The target, an AraC/XylS-type helix-turn-helix domain protein from Collinsella, had this sequence: MLADLCAALITHLIRSNEPDIASQESVKKDSELVGRIHEYVAQHYREGRLSALADELGYDTSYLSAYIKRETAHTFKQLVNEERMRHAIRMLRNSQEPIYKIAQNVGISNLTQFYRRFHEYAGMTPQEYRTSPLR

The starting binder, an antibody Fv, had these sequences: VH: EVQLQESGPSLVKPSQTLSLTCSVTGDSVTRGFWSWIRKFPGNKLEYMGYIDQDANTRYHPSLKSRISITRDTSKNQYYLQLNSVTTEDTATYYCARWGVGYWGQGTSVTVSS VL: DIVLTQSPATLSVTPGDSVSLSCRASQSIEDFVHWYQQKSHESPRLLIKYADESMSGIPSRFSGSGSGTDFTLSINSVETEDFGMYFCQQVYSSPYTFGGGTKLEIK

Heavy- and light-chain residues are marked HC and LC and numbered sequentially along each chain; residues without a prefix belong to the target. The site centred on the helix bearing R116, H119, E120, Y121 and A122, and on the following loop at G123. The light chain met the charged side of this helix, while the heavy chain covered Y121 and A122 and reached out to E82, R86, I89 and R135.

All structures and outcomes here were computed by structure prediction, not measured in an experiment. Each mutant was built on the best design so far, the incumbent, and replaced it only by scoring above it.

The first mutant was HC R31Y/Y102R. HC R31, in CDR-H1, had hydrogen-bonded to H38 and rested against E82, while HC Y102, in CDR-H3, had no consistent contact. The mutant scored below the starting design and could not be placed reliably on the target. Removing a positive charge beside acidic E82 may have hurt, although the two changes were not separated.

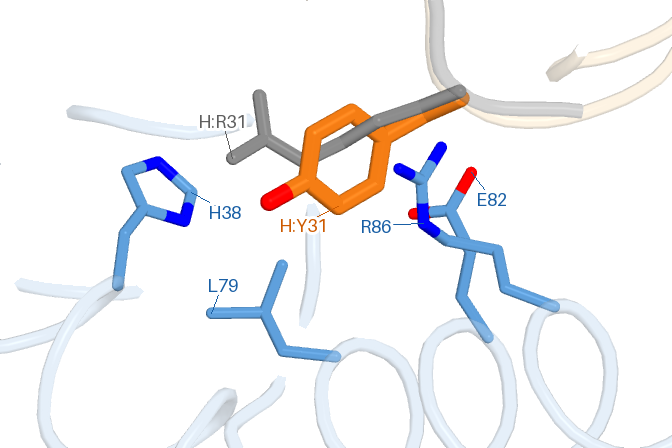
HC R31Y is laid onto the starting pose near H38, L79, E82 and R86, with the old side chain gray, the new one orange and target residues blue. These views use one predicted model apiece and draw its polar contacts as dashes; a bond that most other predictions lack is treated as absent in the text.

LC F32W/Y96I changed a CDR-L1 ring that lay against H119 and a CDR-L3 tyrosine that hydrogen-bonded to the G123 backbone. It scored level with the incumbent and was not kept. The tryptophan still covered H119, the isoleucine only grazed G123, and HC W98 gained a hydrogen bond to the E120 backbone. The tyrosine's bond was apparently dispensable, or its loss was offset.

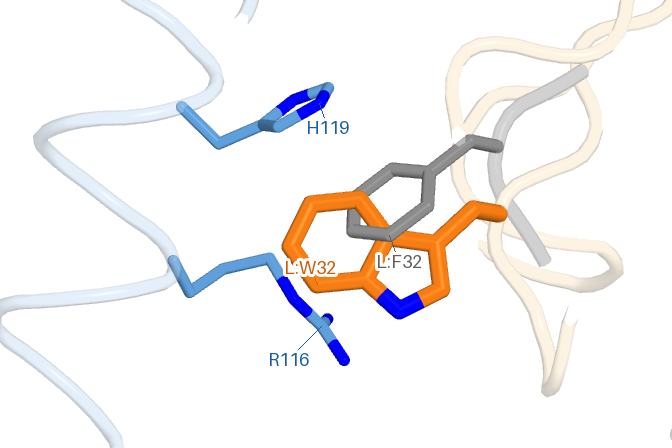
LC F32W is shown with R116 and H119.

HC A55E placed an acid in CDR-H2, where alanine had made no lasting contact. The score was essentially unchanged. Glutamate found no partner either, which probably explains why the added charge mattered so little.

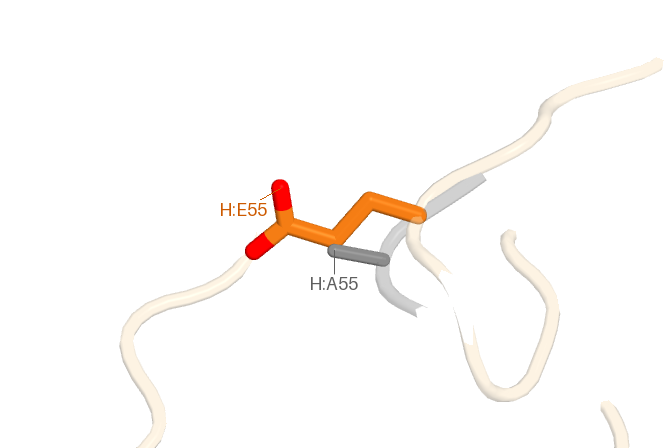
HC A55E is shown with no target residue close enough to draw.

HC Q53M changed a more closely engaged CDR-H2 residue. The glutamine had lain against R86 and I89, hydrogen-bonding to Y121 and the R86 backbone. This mutant scored below the incumbent, and its binding mode was uncertain. Methionine has a similar reach but lacks the amide, suggesting that those hydrogen bonds helped hold the starting pose.

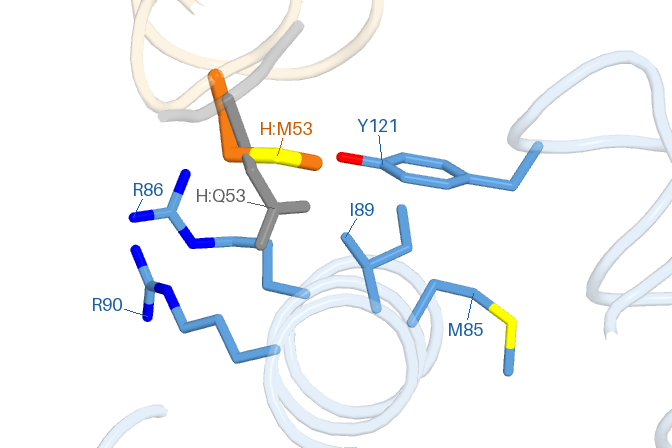
HC Q53M is shown among M85, R86, I89, R90 and Y121.

Farther along CDR-H2, HC Y59E replaced a tyrosine that leaned on R135. It scored about the same as the incumbent and was set aside. Glutamate kept the contact and added a salt bridge to R135. An ion pair at the flexible end of a chain may barely repay the cost of drawing its charges away from water.

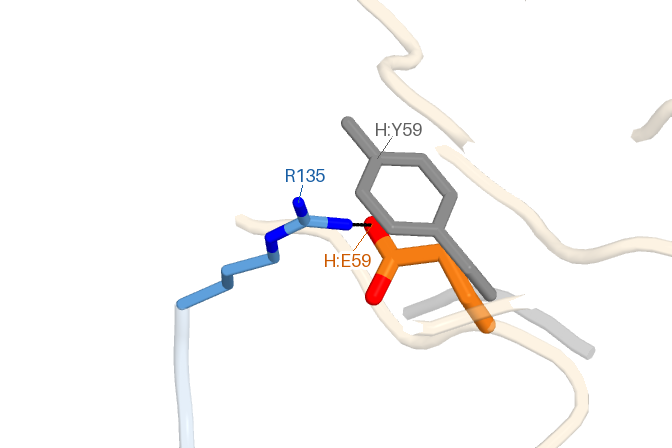
HC Y59E is shown beside R135.

LC F32D exchanged the ring against H119 for a short acid. The mutant scored below the incumbent, with no dependable pose. Since tryptophan had been tolerated here, the likely problem was the loss of a broad surface against the histidine, perhaps compounded by partly burying a charge.

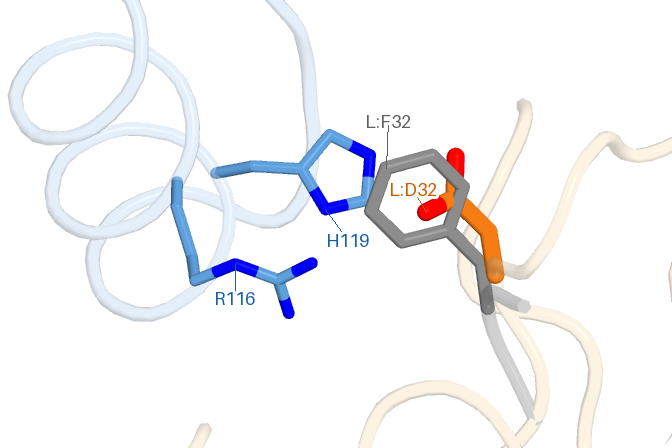
LC F32D is shown with R116 and H119.

LC F32L/K49D altered the same H119 contact together with a framework lysine that formed a salt bridge to E120. The pair scored below the incumbent, and the prediction settled on no clear arrangement. Aspartate would be expected to repel E120, and leucine lacks a flat aromatic face, so either change could have been responsible.

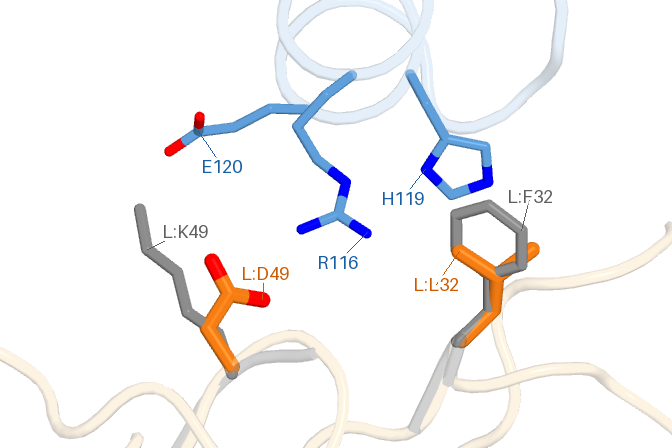
LC F32L/K49D is laid onto the starting pose near R116, H119 and E120.

HC R31L removed only the arginine that bonded to H38 and lay against E82. It scored below the incumbent and yielded no trustworthy pose. Together with the earlier tyrosine mutant, this suggested that the position called for a long, positively charged hydrogen-bond donor, which neutral bulk could not replace.

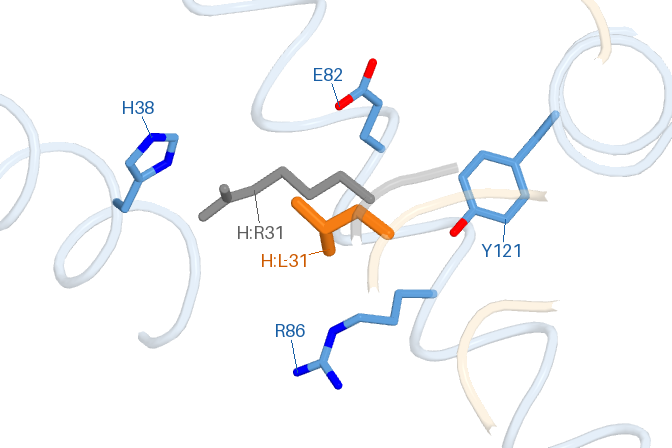
HC R31L is shown with H38, E82, R86 and Y121.

HC Q53D returned to the glutamine lodged among R86, I89 and Y121. The score fell below the incumbent's, and the new contacts could not be assigned with confidence. Although an acid might seem suited to R86, aspartate is shorter than glutamine and cannot donate a hydrogen bond to a backbone carbonyl. Like methionine, it probably failed to reproduce the amide's bonds.

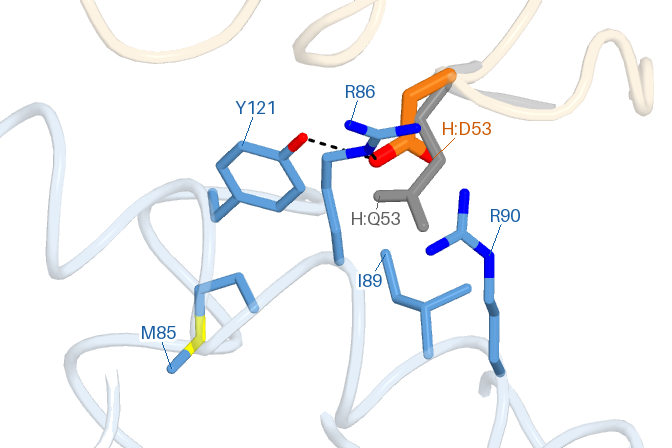
HC Q53D is shown among M85, R86, I89, R90 and Y121.

HC G26S changed a CDR-H1 glycine that only brushed T72. The mutant scored far above the starting design and became the incumbent. Serine also made only marginal contact with T72, but elsewhere HC F33 reached Y129, HC W98 hydrogen-bonded to the H119 backbone, and HC R31 came near the similarly charged R86. The local contacts did not explain so large a gain. Serine may have acted indirectly, by restricting a loop that glycine had left flexible.

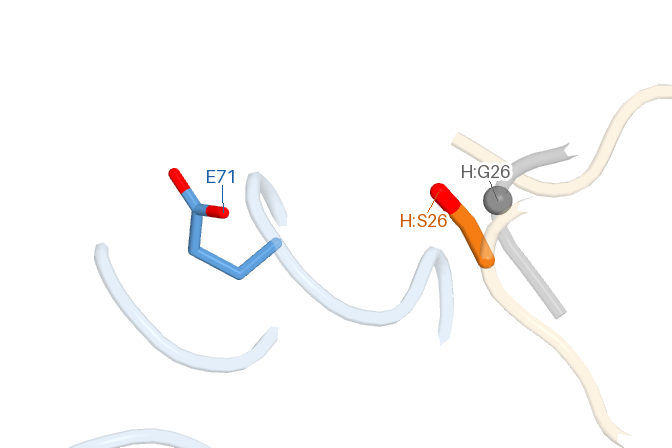
HC G26S is shown near E71.

On that background, HC F33V shrank a CDR-H1 side chain that spanned I89, Y121, A122 and Y129. It scored above the incumbent and was carried forward. Valine touched only A122, and the Fv shifted on the target. HC R31 now lay against H74 and hydrogen-bonded to it, HC Y50 met G123, and HC D27 no longer sat near the like charge of E82, although the HC G32 backbone lost its bond to Y121. The smaller residue may have allowed a better overall fit at the price of its own contacts.

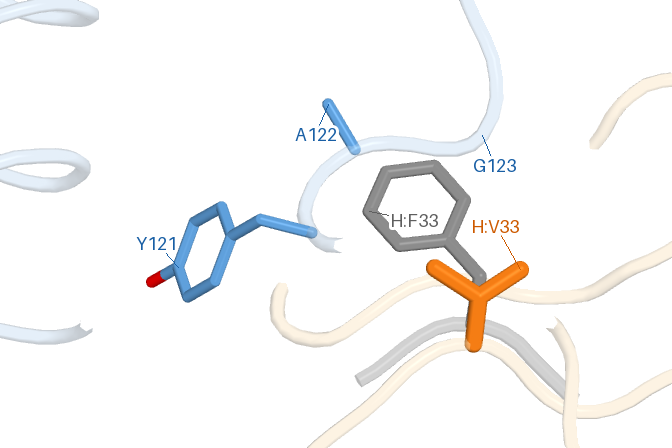
HC F33V is shown with Y121, A122 and G123, the previous binder laid onto the new pose.

LC V91Q/S93H altered CDR-L3, where the valine lay against H119 and bonded to it through its own backbone, and the serine had no regular partner. This mutant scored below the incumbent. Glutamine preserved the H119 contacts, and histidine just reached E128. New hydrogen bonds formed to E128 and S132, but HC W98 lost its hold on H119 and HC D52 lost a salt bridge to R135. Gains at the rim apparently did not cover these losses, though neither change could be singled out.

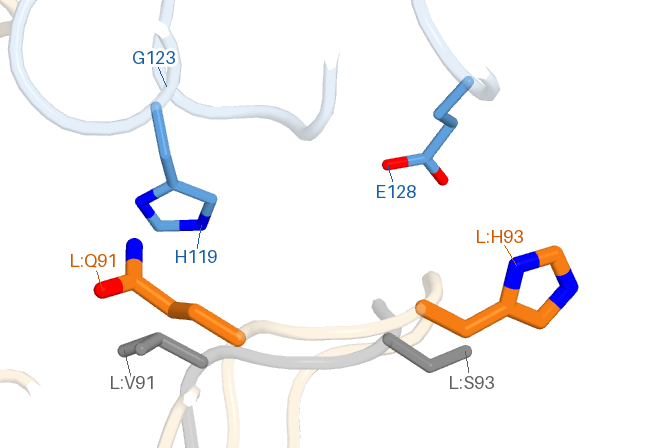
LC V91Q/S93H is shown with H119, G123 and E128.

HC W98L changed the CDR-H3 tryptophan that covered H119, E120 and G123 and bonded to the H119 backbone. It scored below the incumbent. Leucine still met H119 and E120 but lost both G123 and the hydrogen bond, and CDR-H2 contacts with Y121, M124 and R135 also disappeared. A branched aliphatic side chain was probably too small to span this surface.

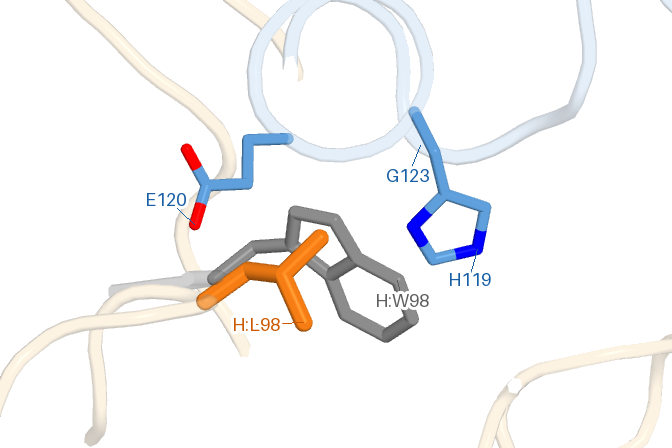
HC W98L is shown with H119, E120 and G123.

HC W98F put a smaller ring in place of the same tryptophan. It scored on a par with the incumbent, so tryptophan stayed. Phenylalanine covered H119, E120 and G123 without making the hydrogen bond. Set beside leucine, it suggested that aromatic coverage extending to G123 mattered more than the bond did.

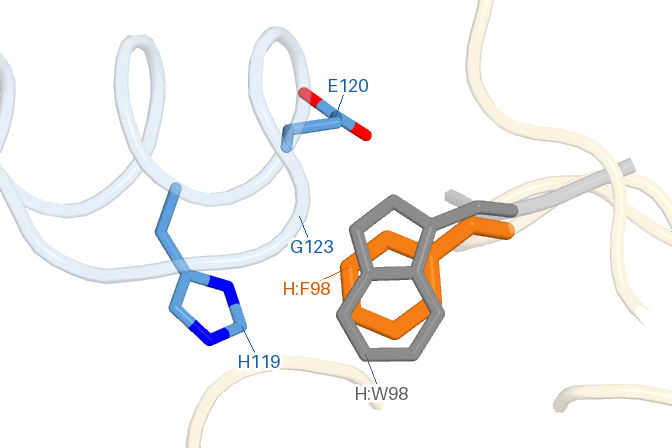
HC W98F is shown with H119, E120 and G123.

HC W98N/LC F32Y changed that tryptophan along with the light-chain ring, which by now touched T125 as well as H119. The combination scored below the incumbent. Asparagine bonded to the A122 backbone but supplied none of the former packing, and tyrosine kept only H119. The pose shifted, separating HC R31 from H74 and returning HC D27 to the vicinity of E82. Loss of the CDR-H3 ring was a plausible cause, but the tyrosine was never tested alone.

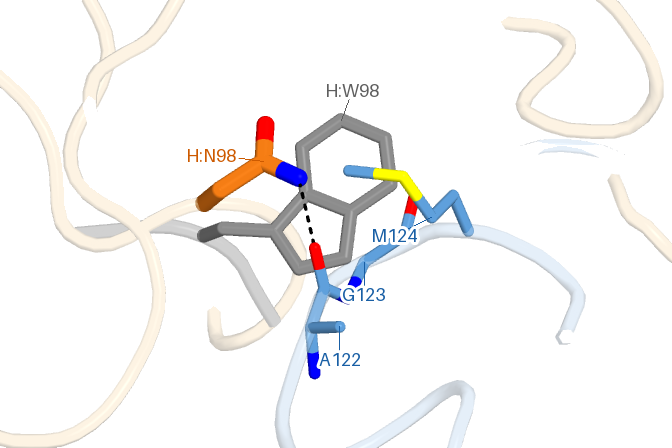
HC W98N is shown with A122, G123 and M124, the previous binder laid onto the new pose.

HC Q53F/N56Q made two changes in CDR-H2. In the incumbent's pose, HC Q53 lay against Y121 and bonded to its backbone, while HC N56 scarcely reached R135. The mutant scored above the incumbent and replaced it. Phenylalanine settled against I89, Y121 and A122, and the longer glutamine lay along R135. HC Y50 took over from LC Y96 in bonding to the G123 backbone, and LC Y50 gained contact with E120.

The ring plausibly suited this hydrophobic patch, though the credit could not be divided between the changes. Methionine and aspartate had been tried at HC position 53 before HC F33V shifted the pose, when the amide had different partners and may have been harder to spare.

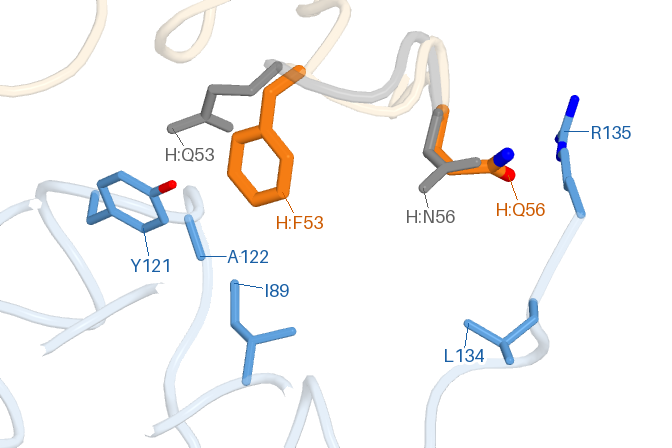
HC Q53F/N56Q is shown with I89, Y121, A122, L134 and R135.

LC E53D shortened a CDR-L2 acid that formed salt bridges to R116 and R117. It scored far below the incumbent. Aspartate lost those bridges and only skimmed R116, while contacts around E120 and G123 rearranged. The charge was unchanged, so the likely cause was reach: a side chain shorter by one methylene could no longer engage the arginines.

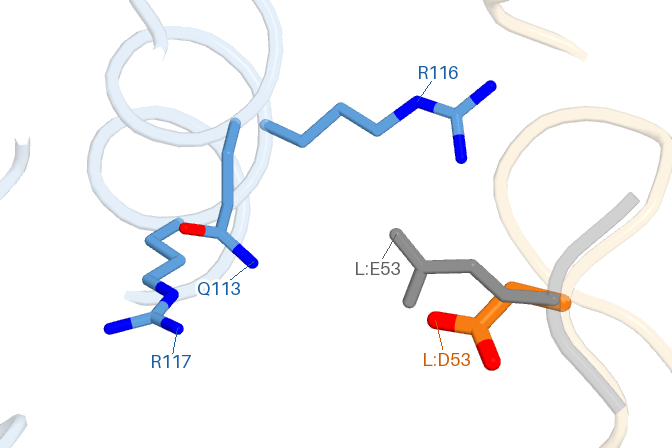
LC E53D is shown with Q113, R116 and R117.

The best design carried HC G26S/F33V/Q53F/N56Q with the light chain unchanged. It scored far above the start, and its interface was predicted with confidence.

Its sequences were: VH: EVQLQESGPSLVKPSQTLSLTCSVTSDSVTRGVWSWIRKFPGNKLEYMGYIDFDAQTRYHPSLKSRISITRDTSKNQYYLQLNSVTTEDTATYYCARWGVGYWGQGTSVTVSS VL: DIVLTQSPATLSVTPGDSVSLSCRASQSIEDFVHWYQQKSHESPRLLIKYADESMSGIPSRFSGSGSGTDFTLSINSVETEDFGMYFCQQVYSSPYTFGGGTKLEIK

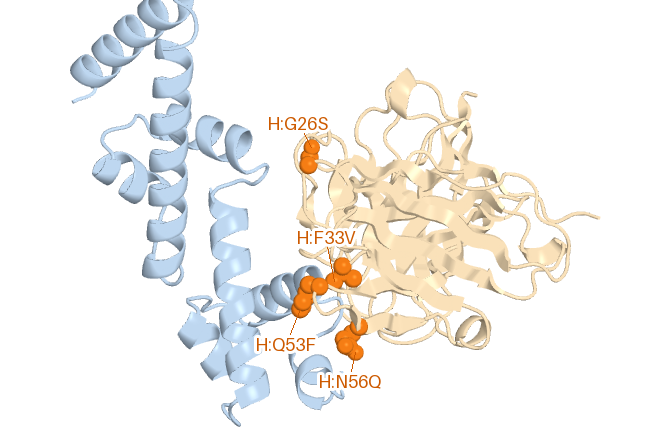
The whole final complex is shown with the target pale blue, the binder pale orange and the side chains that differ from the start as orange spheres.

For this target, the predictions favored an aromatic core bordered by matching charges. The core called for rings at HC 98, over H119, E120 and G123, and at LC 32, against H119, with the unvaried LC Y50 alongside. Around it, the preferred design kept a full-length glutamate at LC 53 for R116 and R117, arginine at HC 31 for H74 and E82, and lysine at LC 49 for E120, although that lysine was changed only as part of a pair. The predictions also favored serine over glycine at HC 26 and a compact valine at HC 33. On that background, they favored phenylalanine at HC 53 against I89, Y121 and A122, together with glutamine at HC 56.

The changes to avoid, by the same predictions, were shortening the LC 53 acid, neutralizing HC 31, replacing the core rings with aliphatic or small polar residues, and putting methionine or aspartate at HC 53 in the starting pose. Extra polar contacts at the rim did not by themselves improve predicted binding.